# Shaping a minibinder for a Bacillus phosphotransferase

The target is a phosphotransferase, or possibly one domain of it, from Bacillus sp. FJAT-49711. Its binding site combines helices and loops rich in aromatic side chains.

Target sequence: MKDCYEQLHTQINKFSKTLNYFGLVHNDLHQGNLHIVNGEIVLFDFDDCTYQFFAQDLAVSIYHAIWTGTSFHSEWEDFPNYFLTHLLEGYLSERQLSKEMYEQLLILLQMRELFLYNLFKEKWNPESMQDWQFEILQELELNLIEKRIPYEQELEKVRHYFKKGR

Starting binder, 64 residues: MYERLKMMFAKEQEEYADILEAARRAEEAGLSDMEILEIVLKMAEEKGSAEYAKKVRHVMMMLQ

Predicted starting complex, target first:
């Protein structure tokens, strides 16, 4: 896994850190850190804020929302496309989506799986690890070794939202 | 939790009625979401339902 980290880190660091695409991000923007209050979204838990590519907040949100939605809504075959379409259209109402951000997003999704793998390896005690925890670690490890991009096929369907120099 | 599991098994509720009933009873008994999911996972594995077992493990991971 150390070699995987170094490869991904090298890939993401090739991108220029320009003000349009790099700055302060929440860095933990998933459904567990937002609530709906009086019909409005309220964000919380900014303890992980850092300077990073803006695509990082997209990557965290996409990873966790699609994973959860496809697990619970097995009958909703188009849920990933529904979620991605609304997320990206909402993002475009405020900020640009460039072709560089698309490439960054693919790298950052893999880095998210690596982050989760390392988090659970640290959190879960090997002496008391349950079978389902071991299965999850094996799945994450296989994805990382094989360089699988989470939701790559679903993301390809929405690639047209990402434009040159925007 | 029980309502969400009903959605997970929606296409095959009759086939998995035993699992859904166990989840309902566990929820009524006050078991936590993780305890309910562990029961459901064990039953899905015993039934040979690899696809549903994988979905349950994914939900368990996301609760961490």
């Amino acid at each position: 896994m150390k070699d995987c980290y170094e490869q991904l880190h090298t890939q993401i660091n090739k991108f220029s850190k320009t003000l349009n695409y790099f700055g302060l991000v929440h860095n933990d923007l998933h459904q567990g850190n937002l609530h709906i209050v009086n019909g409005e979204i309220v964000l919380f838990d900014f303890d992980d804020c850092t300077y990073q590519f803006f695509a990082q907040d997209l990557a965290v949100s996409i990873y966790h929302a699609i994973w959860t939605g496809t697990s619970f809504h097995s009958e909703w075959e188009d849920f990933p496309n529904y979620f991605l379409t609304h997320l990206l259209e909402g993002y475009l109402s405020e900020r640009q989506l460039s072709k560089e951000m698309y490439e960054q997003l693919l790298i950052l999704l893999q880095m998210r799986e690596l982050f989760l793998y390392n988090l659970f390896k640290e959190k879960w005690n090997p002496e008391s690890m349950q079978d389902w925890q071991f299965e999850i670690l094996q799945e994450l490890e296989l994805n990382l070794i094989e360089k699988r991009i989470p939701y790559e096929q679903e993301l390809e369907k929405v690639r047209h939202y990402f434009k040159k120099g925007r | 939790m029980y309502e969400r599991l009903k959605m997970m098994f929606a296409k095959e509720q009759e086939e998995y009625a035993d699992i859904l009933e166990a989840a309902r009873r566990a929820e009524e008994a006050g078991l936590s979401d993780m305890e309910i999911l562990e029961i459901v996972l064990k039953m899905a594995e015993e039934k040979g339902s690899a696809e549903y077992a994988k979905k349950v493990r994914h939900v368990m991971m996301m609760l961490q």

All structures and binding effects here are computational predictions, with no experimental measurements behind them. Each mutant is built from and compared with the current lead, initially the starting binder. Replacements are always in the binder.

## Helix 4 and its neighbors

Problem: What does K55R+M62S do in helix 4?

Solution: It gives a predicted gain and becomes the current lead. R55 rests against target S74, which lysine only grazed, while the small S62 gives up methionine's packing against target H64 and W67. Either replacement could be responsible.

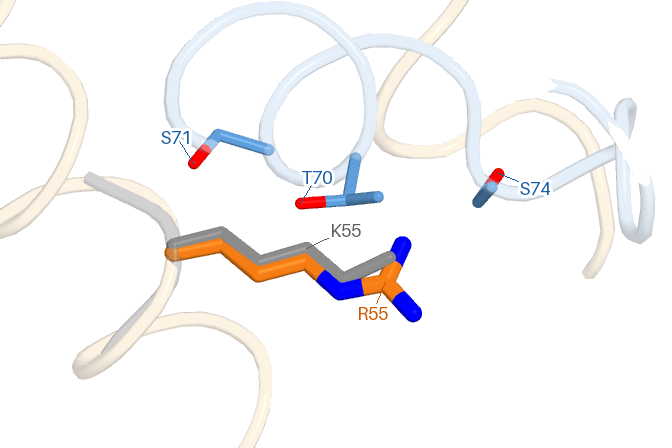
K55R beside target T70, S71 and S74, with the old side chain gray, the new one orange and target residues blue. These views use one predicted model apiece and draw its polar contacts as dashes; the text goes by what most predictions agree on, which may be fewer bonds.

Problem: How does M8Y+F9L+E38I fare?

Solution: Computed binding drops sharply, and no reliable complex emerges. In helix 1, M8 lay against target F72 and hydrogen-bonded to its backbone, whereas F9 and E38 were peripheral. A rigid tyrosine may fit poorly where flexible methionine sat.

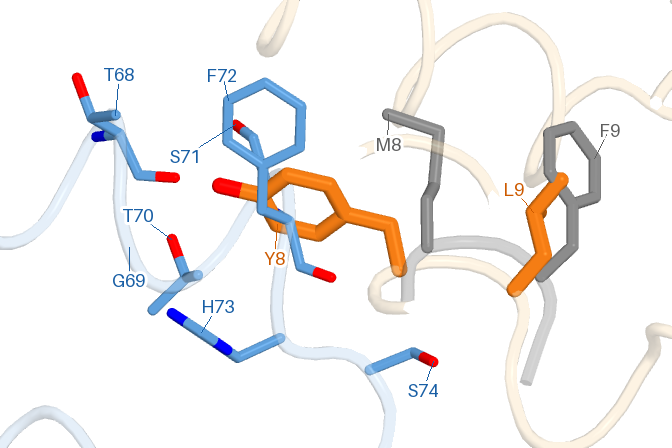
M8Y and F9L overlaid on the earlier pose, near target S71, F72, H73 and S74.

Problem: What about R4L+E38R+M61Y?

Solution: The predicted loss is large, leaving the binder's placement uncertain. R4 covered target F72, and M61 nestled among target W67, F120 and I136. Two hydrophobic contacts are disturbed together, so neither can be singled out.

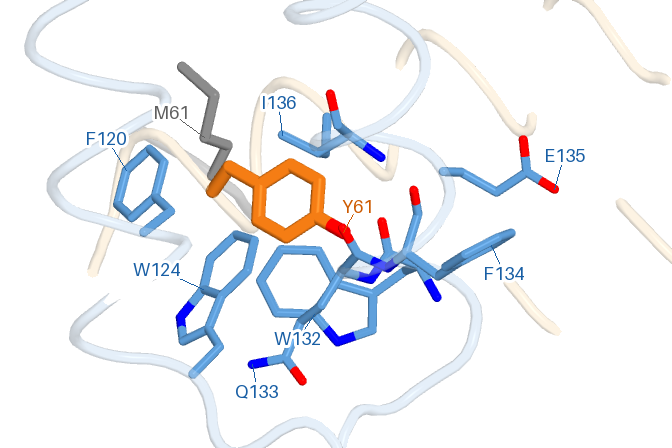
M61Y overlaid on the earlier pose, near target F120, W124, W132 and I136.

Problem: How does the interface respond to M7I+R57E?

Solution: Computed binding goes down. I7 still meets target H73 but lacks M7's hydrogen bond involving S74. E57 keeps target W132, loses I136 and brings negative charge near E135, a plausible source of repulsion.

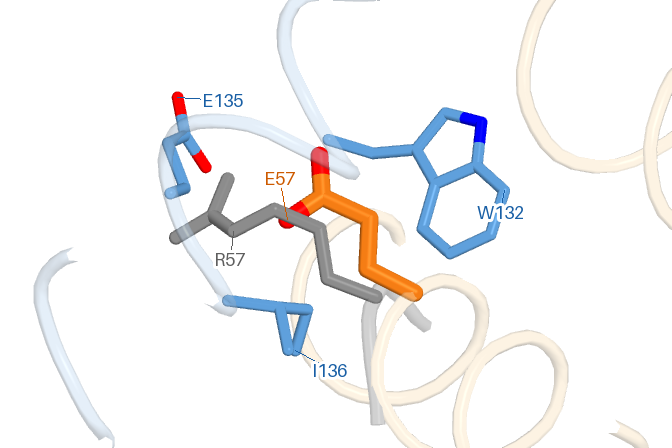
R57E beside target W132, E135 and I136.

## Around target W67, F72 and F120

Problem: What follows from R4M+H58A?

Solution: The pair is computed to be strongly unfavorable, with no dependable pose. In helix 4, H58 hydrogen-bonded to target W67 and E139, which alanine's side chain cannot do. However, R4's contact with target F72 is altered too.

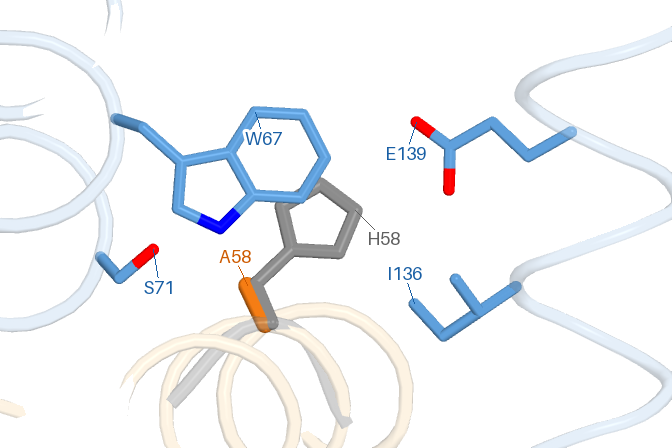
H58A overlaid on the earlier pose, near target W67, S71, I136 and E139.

Problem: What is the effect of R4F+R57E?

Solution: A large predicted loss results, and the pose is unresolved. R57E appeared earlier in a milder loss, casting suspicion on R4F. Arginine can lay its positive charge against an aromatic ring such as target F72, an attraction phenylalanine cannot reproduce.

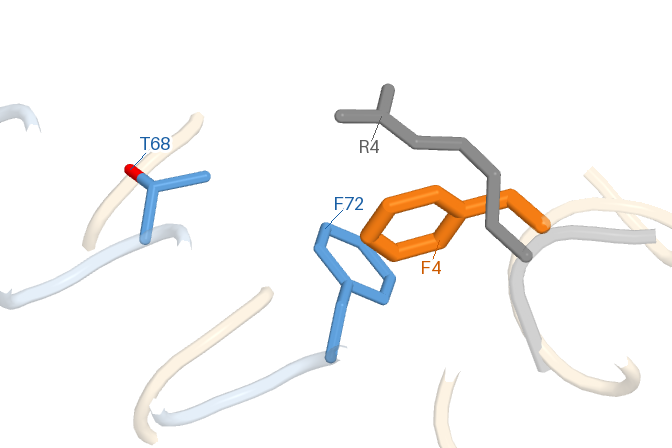
R4F overlaid on the earlier pose, near target T68 and F72.

Problem: Where does R4Q+M60L+Q64E lead?

Solution: Computed binding falls steeply, without a trustworthy complex. Besides changing R4, this mutant alters M60, which leaned on target W132, and the terminal Q64, which met target F120, W132 and K123. A new charge beside those rings may be costly.

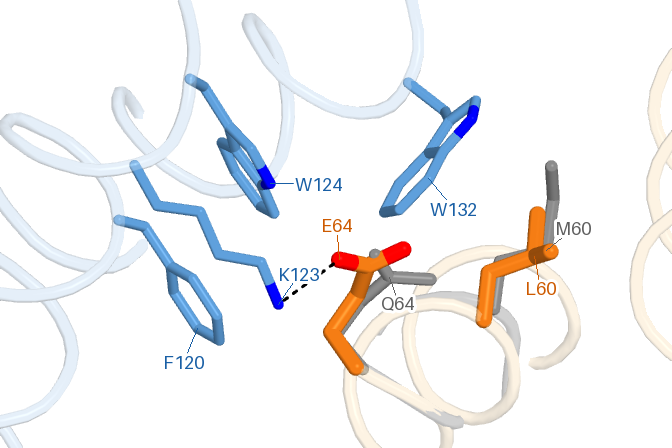
Q64E and M60L near target F120, K123, W124 and W132.

Problem: How does R4L+K54Y+M61W compare?

Solution: It brings a large predicted loss and no settled placement. K54 only skirted target E139. Tryptophan could crowd M61's niche by target W67 and F120, but both mutants with an aromatic residue there also carry R4L.

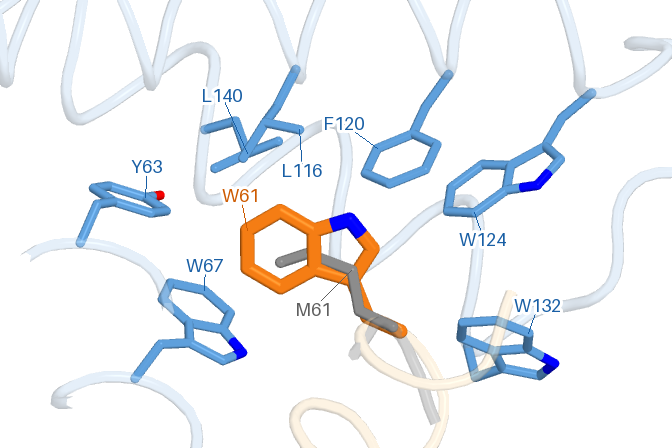
M61W overlaid on the earlier pose, near target W67, L116, F120 and W124.

## The face around target W132

Problem: What happens with K42E+A50N+R57F?

Solution: Computed binding goes up, making this the current lead. F57 joins target F120, W124, W132 and I136, a hydrophobic cluster that should suit its ring. N50 gains a hydrogen bond to target E135, while E42 stays off the interface. The pose shifts, so binder E45 now hydrogen-bonds to target W132 and binder M34 leaves it. Credit cannot be apportioned.

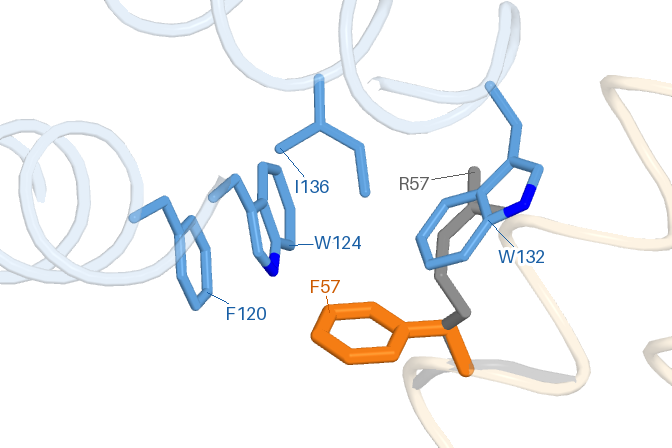
R57F among target F120, W124, W132 and I136, with the old binder overlaid on the new pose.

Problem: What does E45M+Q64N change?

Solution: The pair is computed to be strongly unfavorable. M45, in helix 3, still touches target Q130 and W132 but loses the hydrogen bond to W132, and binder N50 no longer lies against target E135. Neither residue at binder position 64 makes a lasting contact, so E45M is the likelier cause.

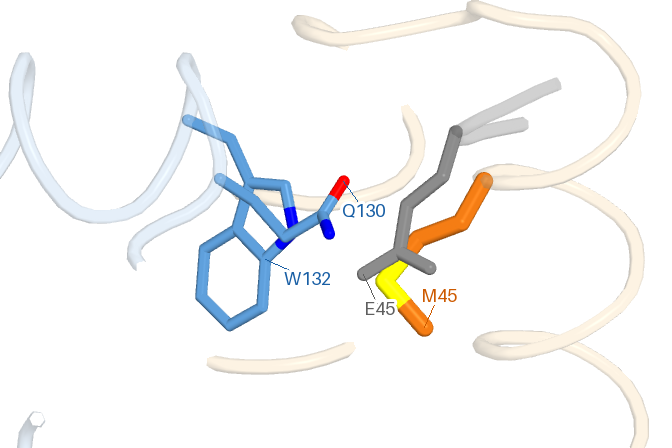
E45M beside target Q130 and W132.

Problem: What comes of R4F+K11G+L41N?

Solution: Computed binding goes far down, and the pose is indeterminate. Three contacts are at stake: R4 with target F72, K11 with target E75, and L41 with target W132. Glycine removes a side chain, and polar asparagine is probably a poor substitute for leucine against tryptophan.

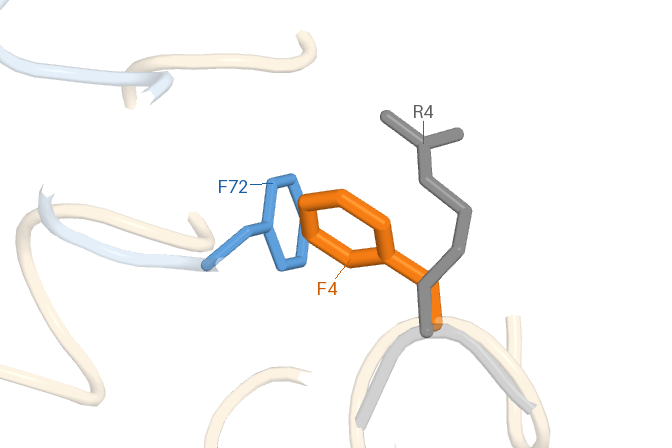
R4F overlaid on the earlier pose, beside target F72.

## Helices 3 and 4 and the loops

Problem: How does R4V+E45L+H58L perform?

Solution: The predicted loss is large, with no credible complex. Leucine side chains can supply neither E45's hydrogen bond to target W132 nor H58's to target W67 and S71. With R4 also replaced, the cause remains open.

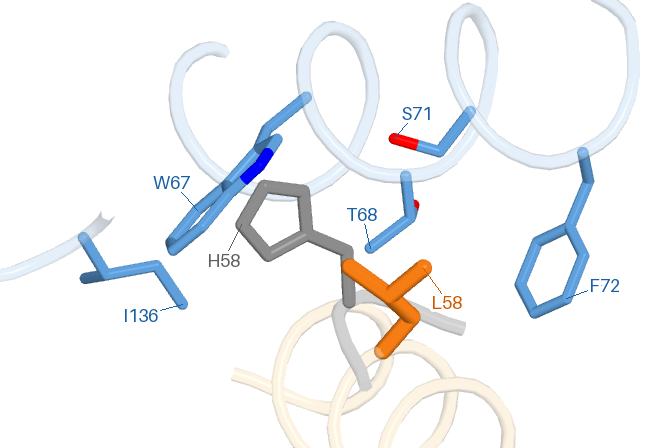
H58L near target W67, T68, S71 and F72.

Problem: What does A10G+L31M+H58A do?

Solution: It yields a large predicted gain and becomes the current lead. A58 gives up histidine's hydrogen bonds but still touches target W67, which binder F57 now reaches too. The smaller residue may let the helix settle closer, although the two loop replacements, neither in steady target contact, could contribute. The earlier loss with H58A involved R4M and a different pose.

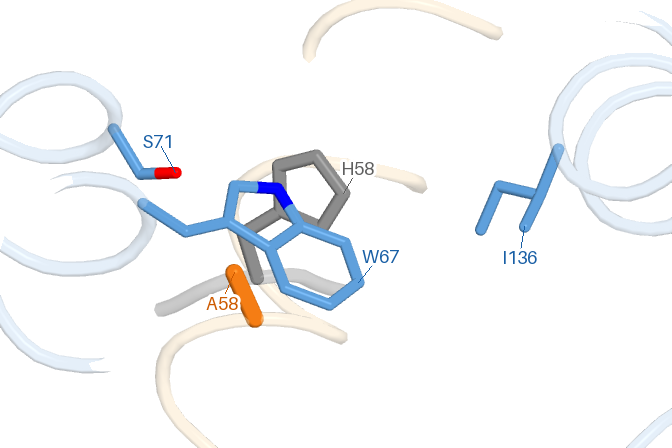
H58A beside target W67, S71 and I136.

Problem: And E45N+R55K+M61S?

Solution: Computed binding goes down. N45 hydrogen-bonds to target Q130 instead of W132, K55 lacks arginine's hydrogen bond to target S74, and the short S61 no longer reaches target W67 or F120. Any of these could matter.

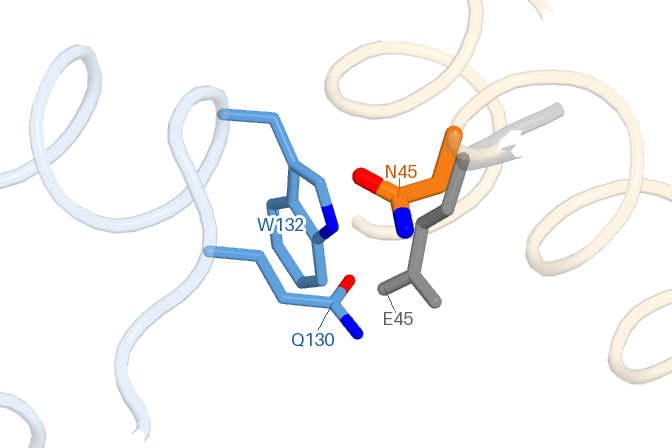
E45N beside target Q130 and W132.

Problem: What is the result of E45Y+F57V?

Solution: This is computed to be highly unfavorable, and the binder finds no well-defined position. Valine is probably too small to span the cluster from target W67 to W132 as F57 does, while tyrosine puts a bulky ring in place of E45's hydrogen-bonding carboxylate.

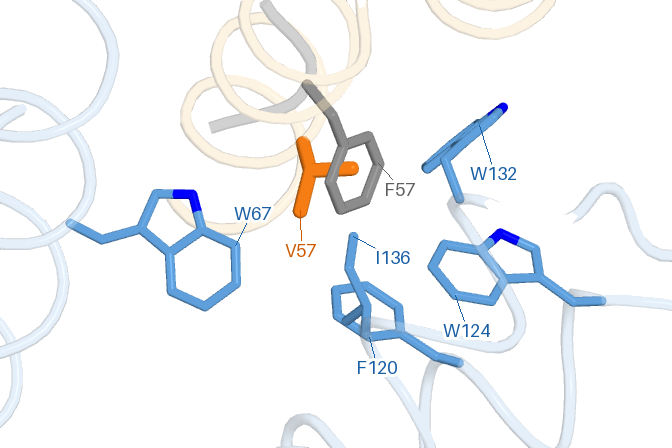
F57V among target W67, F120, W124, W132 and I136.

Problem: How does M8S+K11H+N50V turn out?

Solution: It produces a large predicted loss and an unreliable pose. Serine offers less surface than M8 to target S71 and F72, histidine largely lacks K11's charge beside target E75, and valine cannot make N50's hydrogen bond to target E135. Their separate effects are unknown.

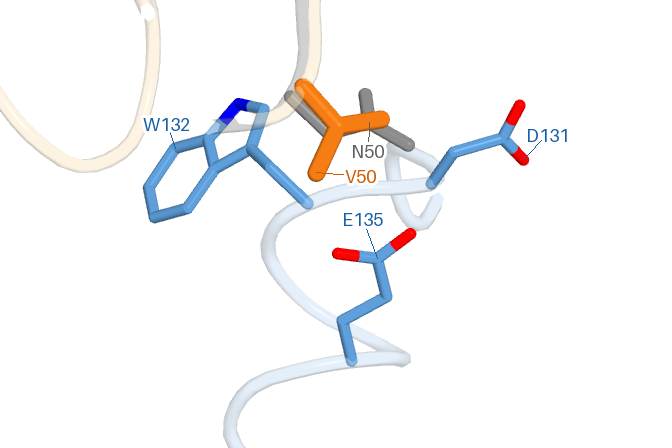
N50V overlaid on the earlier pose, near target D131, W132 and E135.

## What this target wants

The best design carries K55R+M62S, K42E+A50N+R57F and A10G+L31M+H58A. Its modelled interface is confident, with a large predicted gain over the start.

Final sequence: MYERLKMMFGKEQEEYADILEAARRAEEAGMSDMEILEIVLEMAEEKGSNEYAKRVFAVMMSLQ

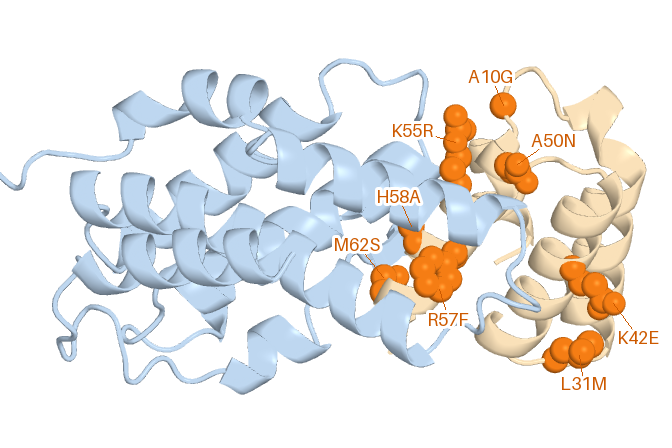
The final complex, with the target pale blue, the binder pale orange and side chains that differ from the start as orange spheres.

The predictions favor a hydrophobic center on helix 4: aromatic F57 against target W67, F120, W124, W132 and I136, flexible M61 beside it, and small residues at binder positions 58 and 62. Binder L41 and A53 also cover target W132.

Around this center, they favor matched polar side chains. Binder E45 hydrogen-bonds to target W132, N50 to target E135 and R55 to target S74, while binder K54 forms salt bridges with target E135 and E139. At the other end, binder R4, M8 and V59 surround target F72, and binder K11 meets target E75.

The predictions argue against replacing binder R4 or E45, since every mutant doing so shows a computed loss. They also discourage an acidic or small residue at binder position 57, and a ring or very short side chain at 61. Because no replacement is tested alone, these preferences remain inferences from combinations.